# Design review: a minibinder against PemK

The target is the bacterial growth inhibitor PemK.

Target sequence: MSLPKPIPGLVISYSYLWVREYGKGAEEGRKSRPCAIVAARRIVEGREVVTVVPITHSAPADPVDAVEIPAQLKAHLGLDETPSWIVVTETNDFLWPGPDLRPIAGSKPSRFDYGMLPPRFYAYLRDRILQAHASRTLQQVRRTE

Starting binder: MYKGLTSNEWFQLSYKAYQEKDYKEAKKIFEELVKQFAGKIEEDENYPFFALLYQAYEEAVEEAAQ

Co-folded model of the target and the binder:
């Protein structure tokens, strides 16, 4: 079993914990979903903390809360045809690889990632996340272990 | 004045400089941030966003040099 390196722009299969669920006392995500790595950093030698944003089929109520993924990009990543958005108002932070990194269902051998966001799309996503943080509309969930 | 600011206030200064494309000022603020937090910046709740901002700044500086 081979894990990818956690680099910005990588889309992983992750058991994401929504802020709303976390606020109700949940300690685990309900299912795995594609999540984009937006930052990865070393805290202590040999340890990396990763920040991810979730991908969902739920359209945002407010367009400023998410970035729609273009259909061609979804095809490139091997995602389904249902419209998808990257939510930019919340994150999960965790120590890589952590217990919530999940293999993509049906992958053989097991794969944990869908591939990379194109550089220009990643840069746009990053700017949207920075804007949400600067506007205090972004909430972080720090995952344990 | 940079001294005595919270990490969020440091982020806001850096982000404003980045948005205004004042990359010399953004670099200066980021370097002062590192000094002020003396090896504890990685423990700060704002650290992921400092990392993103620094990455954005580096890309912007590299593109301007092209």
């Amino acid at each position: 079993m081979s894990l990818p390196k956690p680099i910005p722009g990588l889309v992983i299969s992750y058991s994401y914990l929504w802020v709303r669920e976390y606020g109700k006392g949940a300690e685990e995500g309900r299912k795995s979903r594609p999540c984009a790595i937006v930052a990865a950093r070393r805290i202590v030698e040999g340890r990396e903390v990763v920040t991810v944003v979730p991908i969902t089929h739920s359209a945002p109520a407010d367009p400023v809360d998410a970035v729609e993924i273009p259909a061609q990009l979804k095809a490139h990543l091997g995602l389904d045809e249902t419209p998808s958005w990257i939510v930019v108002t919340e994150t999960n932070d965790f120590l890589w690889p952590g217990p919530d990194l999940r293999p993509i269902a049906g992958s053989k051998p097991s794969r944990f990632d869908y591939g990379m966001l194109p550089p220009r799309f990643y840069a746009y996503l990053r700017d949207r996340i920075l804007q949400a943080h600067a506007s205090r509309t972004l909430q972080q969930v720090r995952r344990t272990e | 004045m940079y001294k005595g600011l919270t990490s969020n206030e440091w982020f806001q200064l850096s982000y404003k400089a980045y948005q205004e494309k004042d990359y010399k000022e953004a670099k200066k603020i980021f370097e002062e941030l590192v000094k002020q937090f003396a090896g504890k910046i990685e423990e700060d709740e704002n650290y992921p966003f400092f990392a993103l901002l620094y990455q954005a700044y580096e890309e912007a500086v590299e593109e301007a040099a092209q």

Every structure and binding outcome here comes from computation, not from experiment.

## Candidate 1

In the starting binder, the first reference, Glu42 goes to Asp, Glu43 to Gln, Glu45 to Pro and Glu59 to Asp. The first two only graze PemK, Glu45's backbone hydrogen-bonds to target Gln140, and Glu59 salt-bridges target Arg126.

The swaps are predicted to be harmless, and the reference stays. Both bonds survive, and Asp42 adds a backbone bond to target Arg41. Shortening binder residue 59 is probably tolerated because its charge remains.

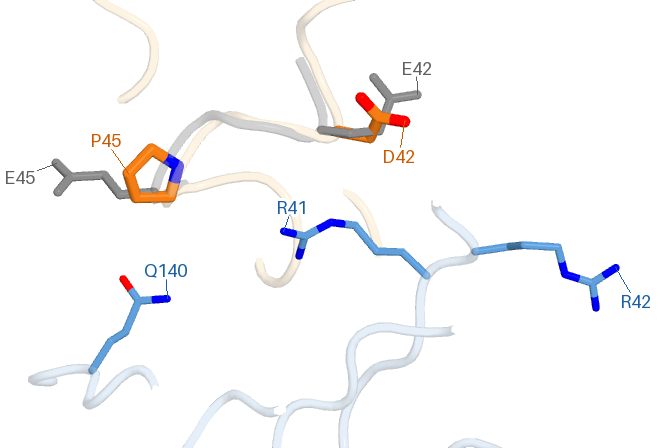
Glu42 to Asp and Glu45 to Pro, old side chains gray and new orange, with target Arg41, Arg42 and Gln140 in blue. Here and below, any dashes link polar atoms that lie close in one sampled model; the text counts only contacts that most of the models share.

## Candidate 2

The binder takes Glu42 to His, Asn46 to Ser and Glu59 to Leu. Glu42 is peripheral, Asn46 hydrogen-bonds to target His133, and Glu59 pairs with target Arg126.

This candidate underperforms in silico. His42 gains contacts with target Arg41, Ile43 and Val44, but Ser46 loses the hydrogen bond and uncharged Leu59 cannot form a salt bridge. Those polar losses likely outweigh the gains.

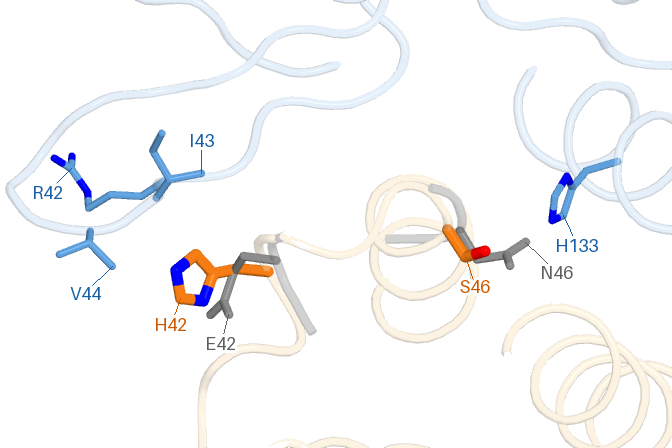
Glu42 to His and Asn46 to Ser, with target Ile43, Val44 and His133.

## Candidate 3

The swaps are Glu45 to Pro, Tyr47 to Asn, Gln55 to Glu and Val61 to Ala. Glu45 bonds to target Gln140, Tyr47 lies against target Arg41, Gln55 hydrogen-bonds to target Tyr122 and Arg126, and Val61 has no steady partner.

Together they are predicted to be very harmful. No reliable bound arrangement emerges, so contacts cannot identify the cause.

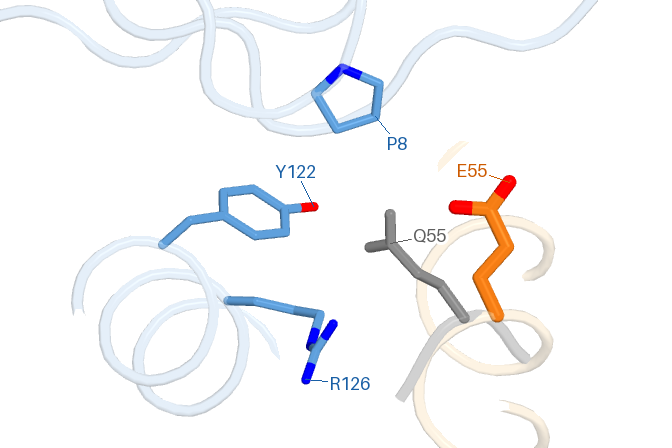
Gln55 to Glu, with target Pro8, Tyr122 and Arg126.

## Candidate 4

Binder Glu43 goes to Gln, Glu45 to His and Phe49 to Leu. The loop glutamates respectively brush target Arg142 and bond to target Gln140. Phe49, in helix 3, nestles among target Ile129, His133, Leu138 and Gln140.

The design underperforms heavily in silico. His45 keeps the backbone bond, but Leu49 reaches only target His133 and Leu138. Leucine is hydrophobic, yet probably cannot fill this pocket as a flat ring does.

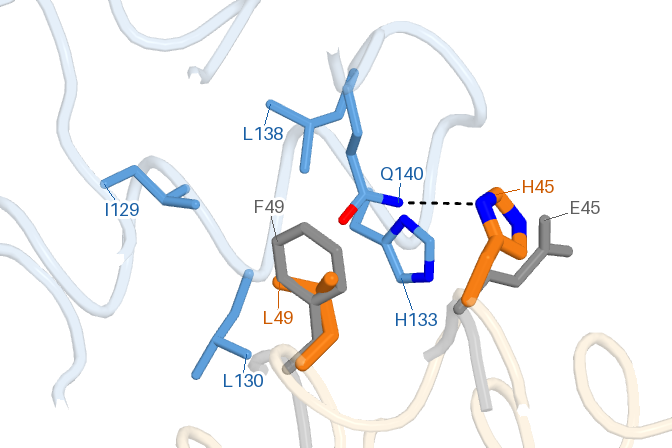
Phe49 to Leu and Glu45 to His, with target Ile129, His133, Leu138 and Gln140.

## Candidate 5

Here the binder takes Tyr15 to Phe, Tyr18 to Asn and Phe49 to Gln. In helix 1, Tyr15 covers target Leu130 and Ala134 while Tyr18 skims target Asp127. Phe49 occupies its pocket.

The predicted harm is large, and the binder cannot be placed with confidence. A polar amide in a largely hydrophobic pocket is a plausible cause, though not isolated.

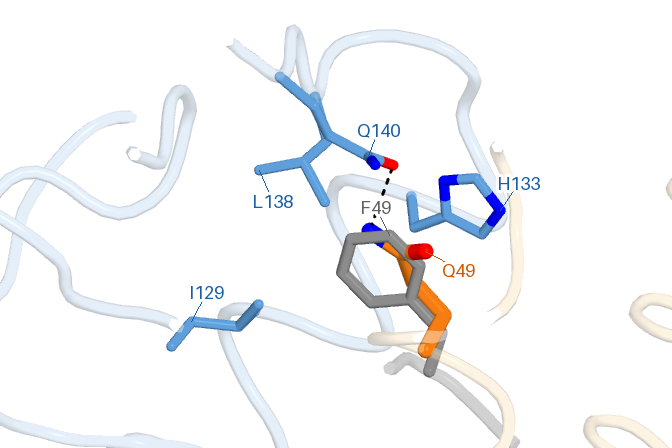
Phe49 to Gln, with target Ile129, His133, Leu138 and Gln140.

## Candidate 6

This candidate pairs Glu43 to Gln, near target Arg142, with Phe49 to Val, in the pocket beside target His133.

It underperforms the reference in silico. Gln43 stays marginal, and Val49 retains only target His133, suggesting an underfilled pocket. The contacts do not explain why the penalty is milder than in candidate 4.

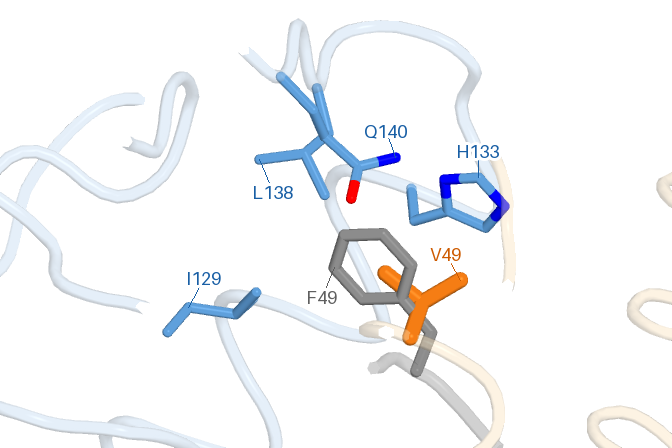
Phe49 to Val, with target Ile129, His133, Leu138 and Gln140.

## Candidate 7

Two binder aromatics become amides: Tyr47 to Gln, against target Arg41, and Phe49 to Asn, in the pocket.

The pair is predicted to be severely harmful. Neither new residue holds a firm contact, and the binder shifts, forming some new bonds but losing those to target His133 and Gln140. The rings may help seat their neighbours.

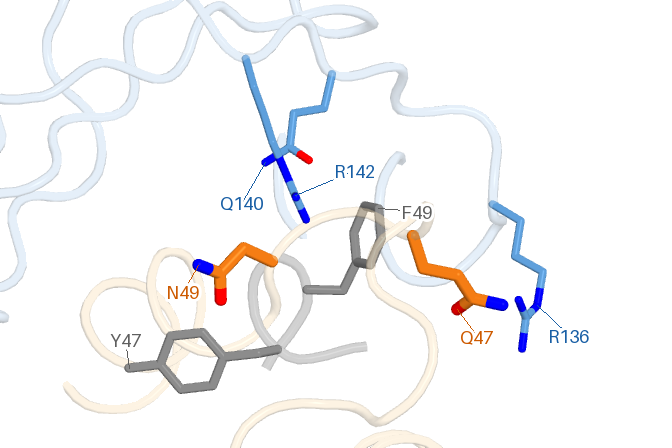
Phe49 to Asn and Tyr47 to Gln, with the old binder overlaid on the new pose beside target Arg136, Gln140 and Arg142.

## Candidate 8

Binder Ser14 goes to Ala and Glu59 to Asp. Ser14, in helix 1, has no lasting target contact, while Glu59 salt-bridges target Arg126.

The candidate outperforms in silico and becomes the reference. Asp59 keeps the bridge, and binder Gln55 now rests against the same arginine. Ala14 makes no steady contact but may stabilize its helix; neither swap is tested alone.

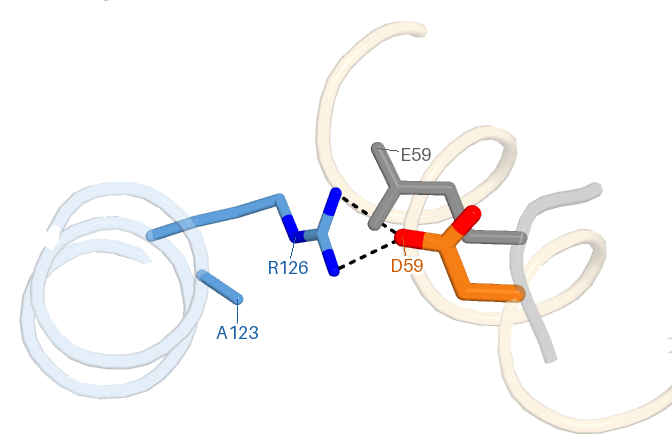
Glu59 to Asp, with target Ala123 and Arg126.

## Candidate 9

The swaps are Ala17 to Gln, Glu42 to Asp and Glu45 to Pro. Ala17 has no steady partner. In this reference, Glu42's backbone bonds to target Arg41, and Glu45 both bonds to target Gln140 and salt-bridges target Arg142.

The set is predicted to be harmful. Pro45 gives up the bridge, Asp42's backbone switches to target Arg142, and binder Pro48 leaves target Arg41. A less settled loop may be responsible.

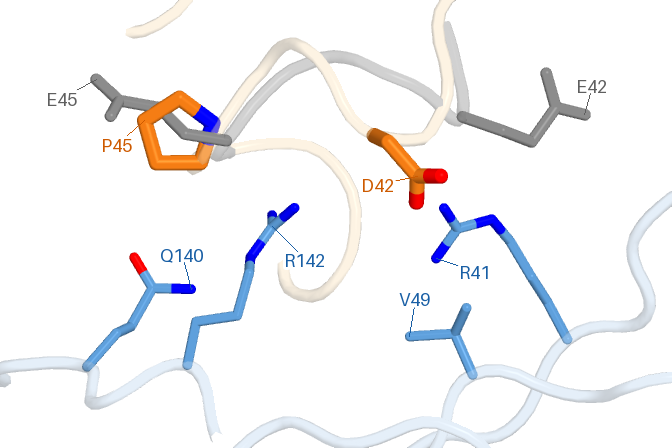
Glu42 to Asp and Glu45 to Pro, with the old binder overlaid on the new pose beside target Arg41, Gln140 and Arg142.

## Candidate 10

Three binder residues that touch target Arg41 change: Glu42 to Leu, Tyr47 to Glu and Pro48 to Ser.

In silico, the result underperforms by a wide margin. The binder shifts, Leu42 meets target Ile43, and Glu47 and Ser48 find no stable partners. Removing the rings that lie against the arginine's long side chain probably loosens this edge.

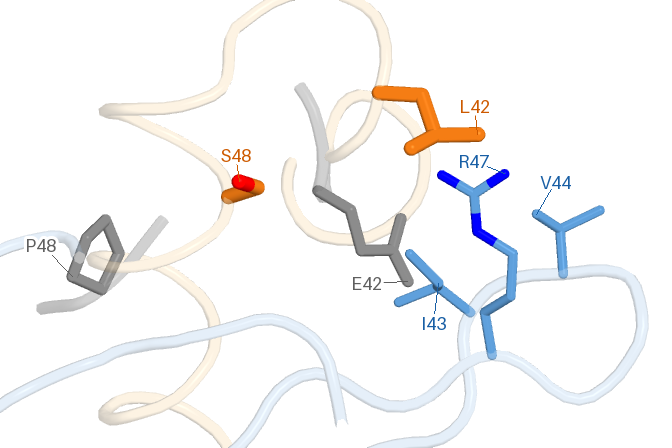
Glu42 to Leu and Pro48 to Ser, with the old binder overlaid on the new pose beside target Ile43, Val44 and Arg47.

## Candidate 11

Binder Phe11 goes to Tyr, Gln12 to Asn and Asp59 to Asn. Phe11 covers target Leu130, His133 and Ala134, Gln12 bonds to the backbone of target Ala134, and Asp59 pairs with target Arg126.

These swaps are predicted to be harmful. Tyr11 gains a bond to the backbone of target Leu130, but shorter Asn12 loses its hydrogen bond and neutral Asn59 its salt bridge. As in candidate 2, the missing charge may matter.

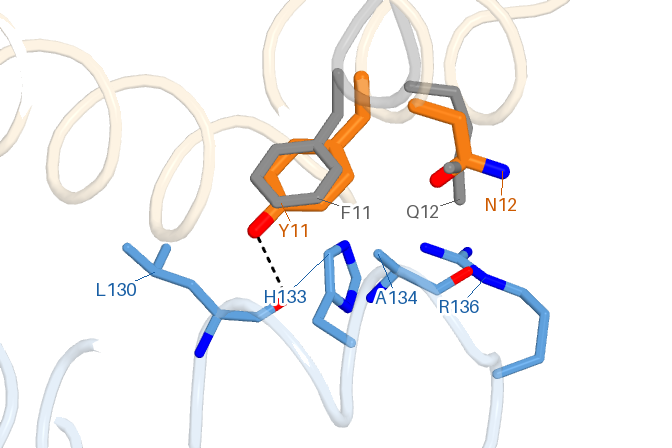
Phe11 to Tyr and Gln12 to Asn, with target Leu130, His133 and Ala134.

## Candidate 12

The binder takes Asn8 to Asp, Glu42 to Asp, Glu45 to Pro and Gln55 to Glu. Asn8 grazes target His133 and Arg136, the glutamates engage target Arg41, Gln140 and Arg142, and Gln55 touches target Tyr122 and Arg126.

This design outperforms in silico, and all four swaps enter the reference. Glu55 keeps the hydrogen bond to target Tyr122 and joins Asp59 in salt-bridging target Arg126. That second charge pair is a likely contributor, since the loop swaps brought no gain in candidates 1 and 9. Candidate 3 shows, however, that Glu55 is not enough in every combination.

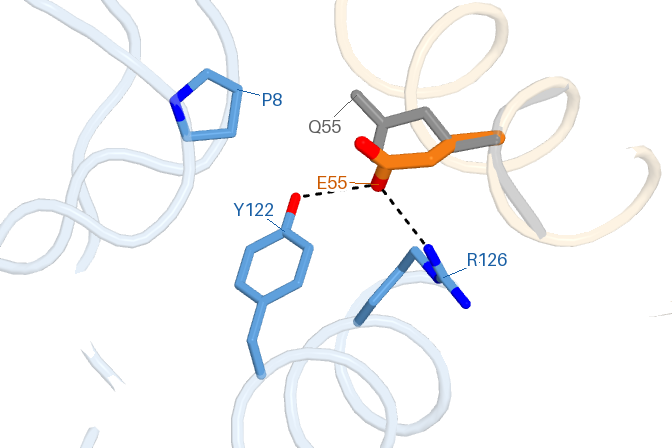
Gln55 to Glu, with target Pro8, Tyr122 and Arg126.

## Candidate 13

The swaps are Asp44 to Glu, at a loop position without steady contacts, and Phe49 to Arg, in the pocket.

The candidate underperforms sharply in silico. Arg49 hydrogen-bonds to target His133 but abandons the other pocket residues, and binder Asn46 loses its own bond to that histidine. A flexible, charged chain seems a poor substitute for aromatic packing.

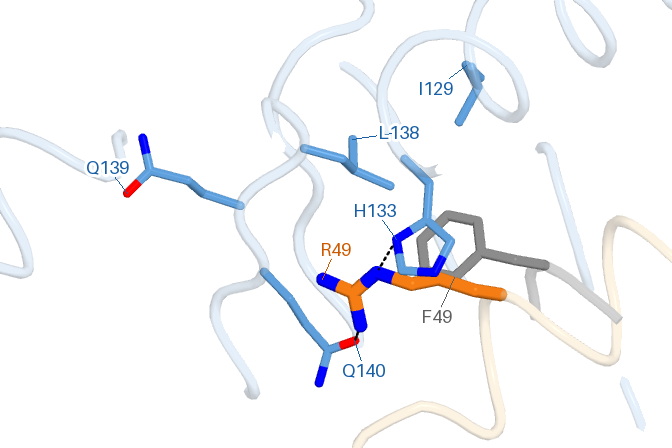
Phe49 to Arg, with target Ile129, His133, Leu138 and Gln140.

## Candidate 14

Binder Tyr47 goes to His, Phe49 to Leu and Glu55 to Asp. They engage, respectively, target Arg41, the pocket, and target Tyr122 and Arg126.

The combination is predicted to be very harmful. His47 holds target Arg41, but Leu49 again fills only part of the pocket, Asp55 scarcely reaches target Arg126, and two loop backbone bonds disappear. Shorter side chains probably cost contact at both sites.

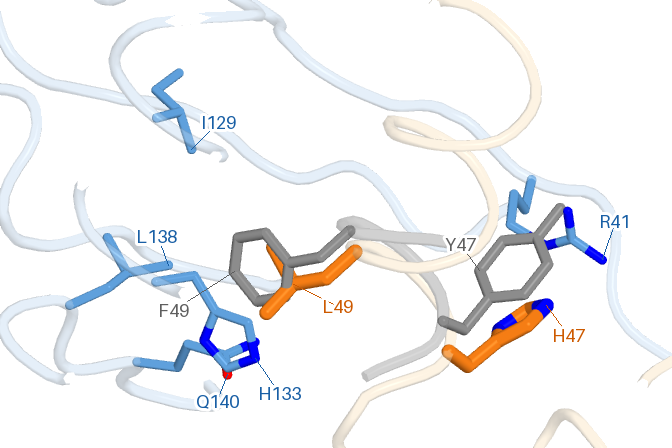
Phe49 to Leu and Tyr47 to His, with target Arg41, Ile129, His133 and Leu138.

## Candidate 15

This candidate carries Asp8 to Ser, Asp42 to Val and Leu52 to Phe. Asp8 has no steady partner, Asp42 engages target Arg41, and Leu52 sits among target Val38, Arg126, Ile129 and Leu130.

It underperforms greatly in silico. Phe52 keeps those neighbours and adds target Ala39, while Val42 loses the backbone bond to target Arg41. The ring may crowd its site, but the contacts do not settle the cause.

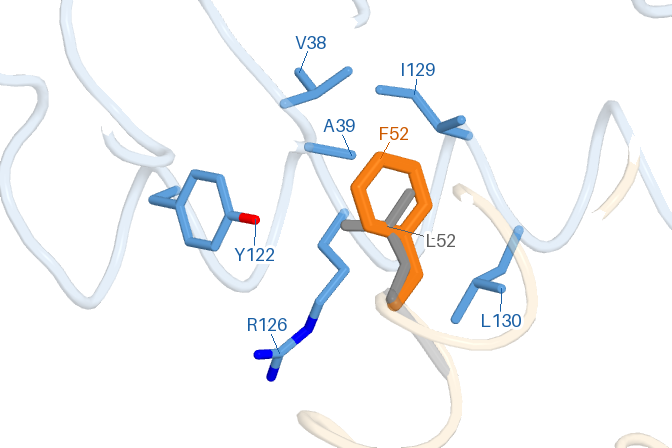
Leu52 to Phe, with target Val38, Ala39, Arg126, Ile129 and Leu130.

## Candidate 16

Binder Tyr18 goes to Asn, Asn46 to Gln and Phe49 to Ala. Tyr18 skims target Asp127, Asn46 bonds to target His133, and Phe49 fills the pocket.

The swaps are predicted to do substantial harm. Gln46 preserves its hydrogen bond, but Ala49 touches only target His133. A methyl group likely leaves most of the pocket empty.

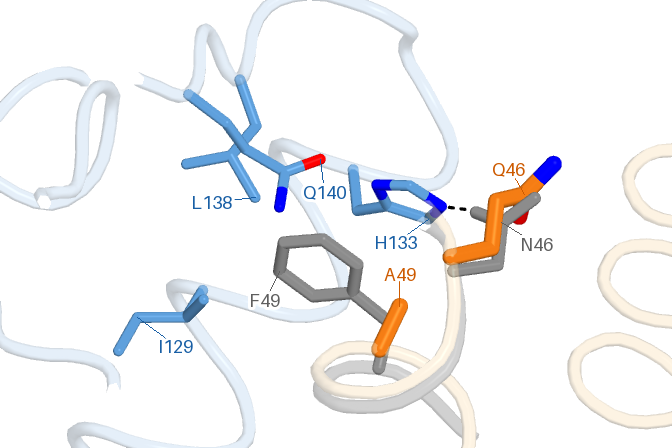
Phe49 to Ala and Asn46 to Gln, with target Ile129, His133, Leu138 and Gln140.

## Candidate 17

The binder takes Glu32 to Ala and Leu33 to Tyr in helix 2, and Ala51 to Ile in helix 3. None of the old residues steadily touches PemK.

Predicted to be helpful, all three join the reference. Ile51 reaches target Arg41, binder Pro48 returns to it, and binder Asp42 moves to target Ile43. Added hydrophobic cover for the arginine may explain the gain, though the helix 2 swaps could act through the fold.

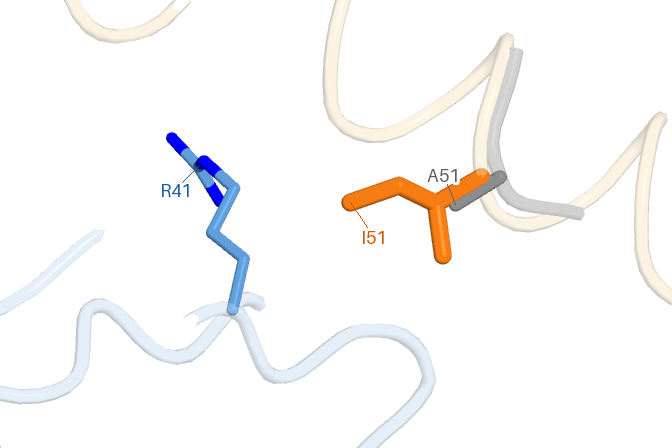
Ala51 to Ile, with target Arg41.

## What PemK wants from a binder

Candidate 17 is the best overall, far outperforming the start in silico with a confidently modelled interface. It accumulates the swaps of candidates 8, 12 and 17.

Final binder: MYKGLTSDEWFQLAYKAYQEKDYKEAKKIFEAYVKQFAGKIDEDPNYPFFILLYEAYEDAVEEAAQ

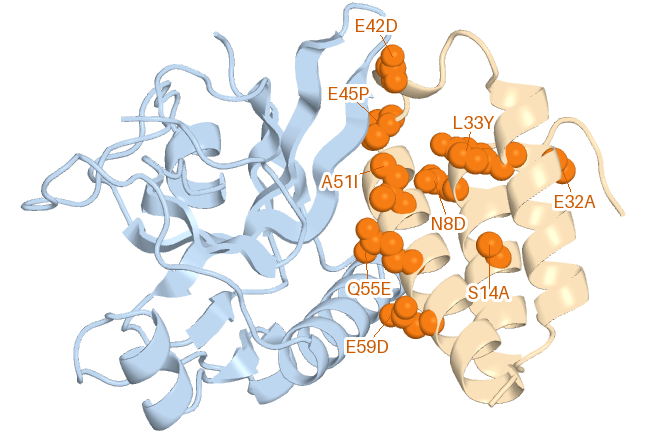
The final complex, with PemK pale blue, the binder pale orange and side chains that differ from the start as orange spheres.

The predictions favor phenylalanine at binder position 49, among target Ile129, His133, Leu138 and Gln140. Every candidate with an aliphatic, polar or charged replacement underperforms, though each carries other swaps too. Binder Leu52, Leu53, Phe11 and Tyr15 extend the hydrophobic contact around target Leu130.

Around this core, they favor two acids facing target Arg126: a long glutamate at binder position 55, and aspartate or glutamate at 59. Target Arg41 appears to suit packing partners, here binder Tyr47, Pro48 and Ile51. Binder Gln12, Asn46 and the Pro45 backbone supply hydrogen bonds to target Ala134, His133 and Gln140, respectively.

The predictions argue against replacing binder Phe49 and, more tentatively, against neutralizing position 59, shortening 55, enlarging 52 or removing the rings at 47 and 48.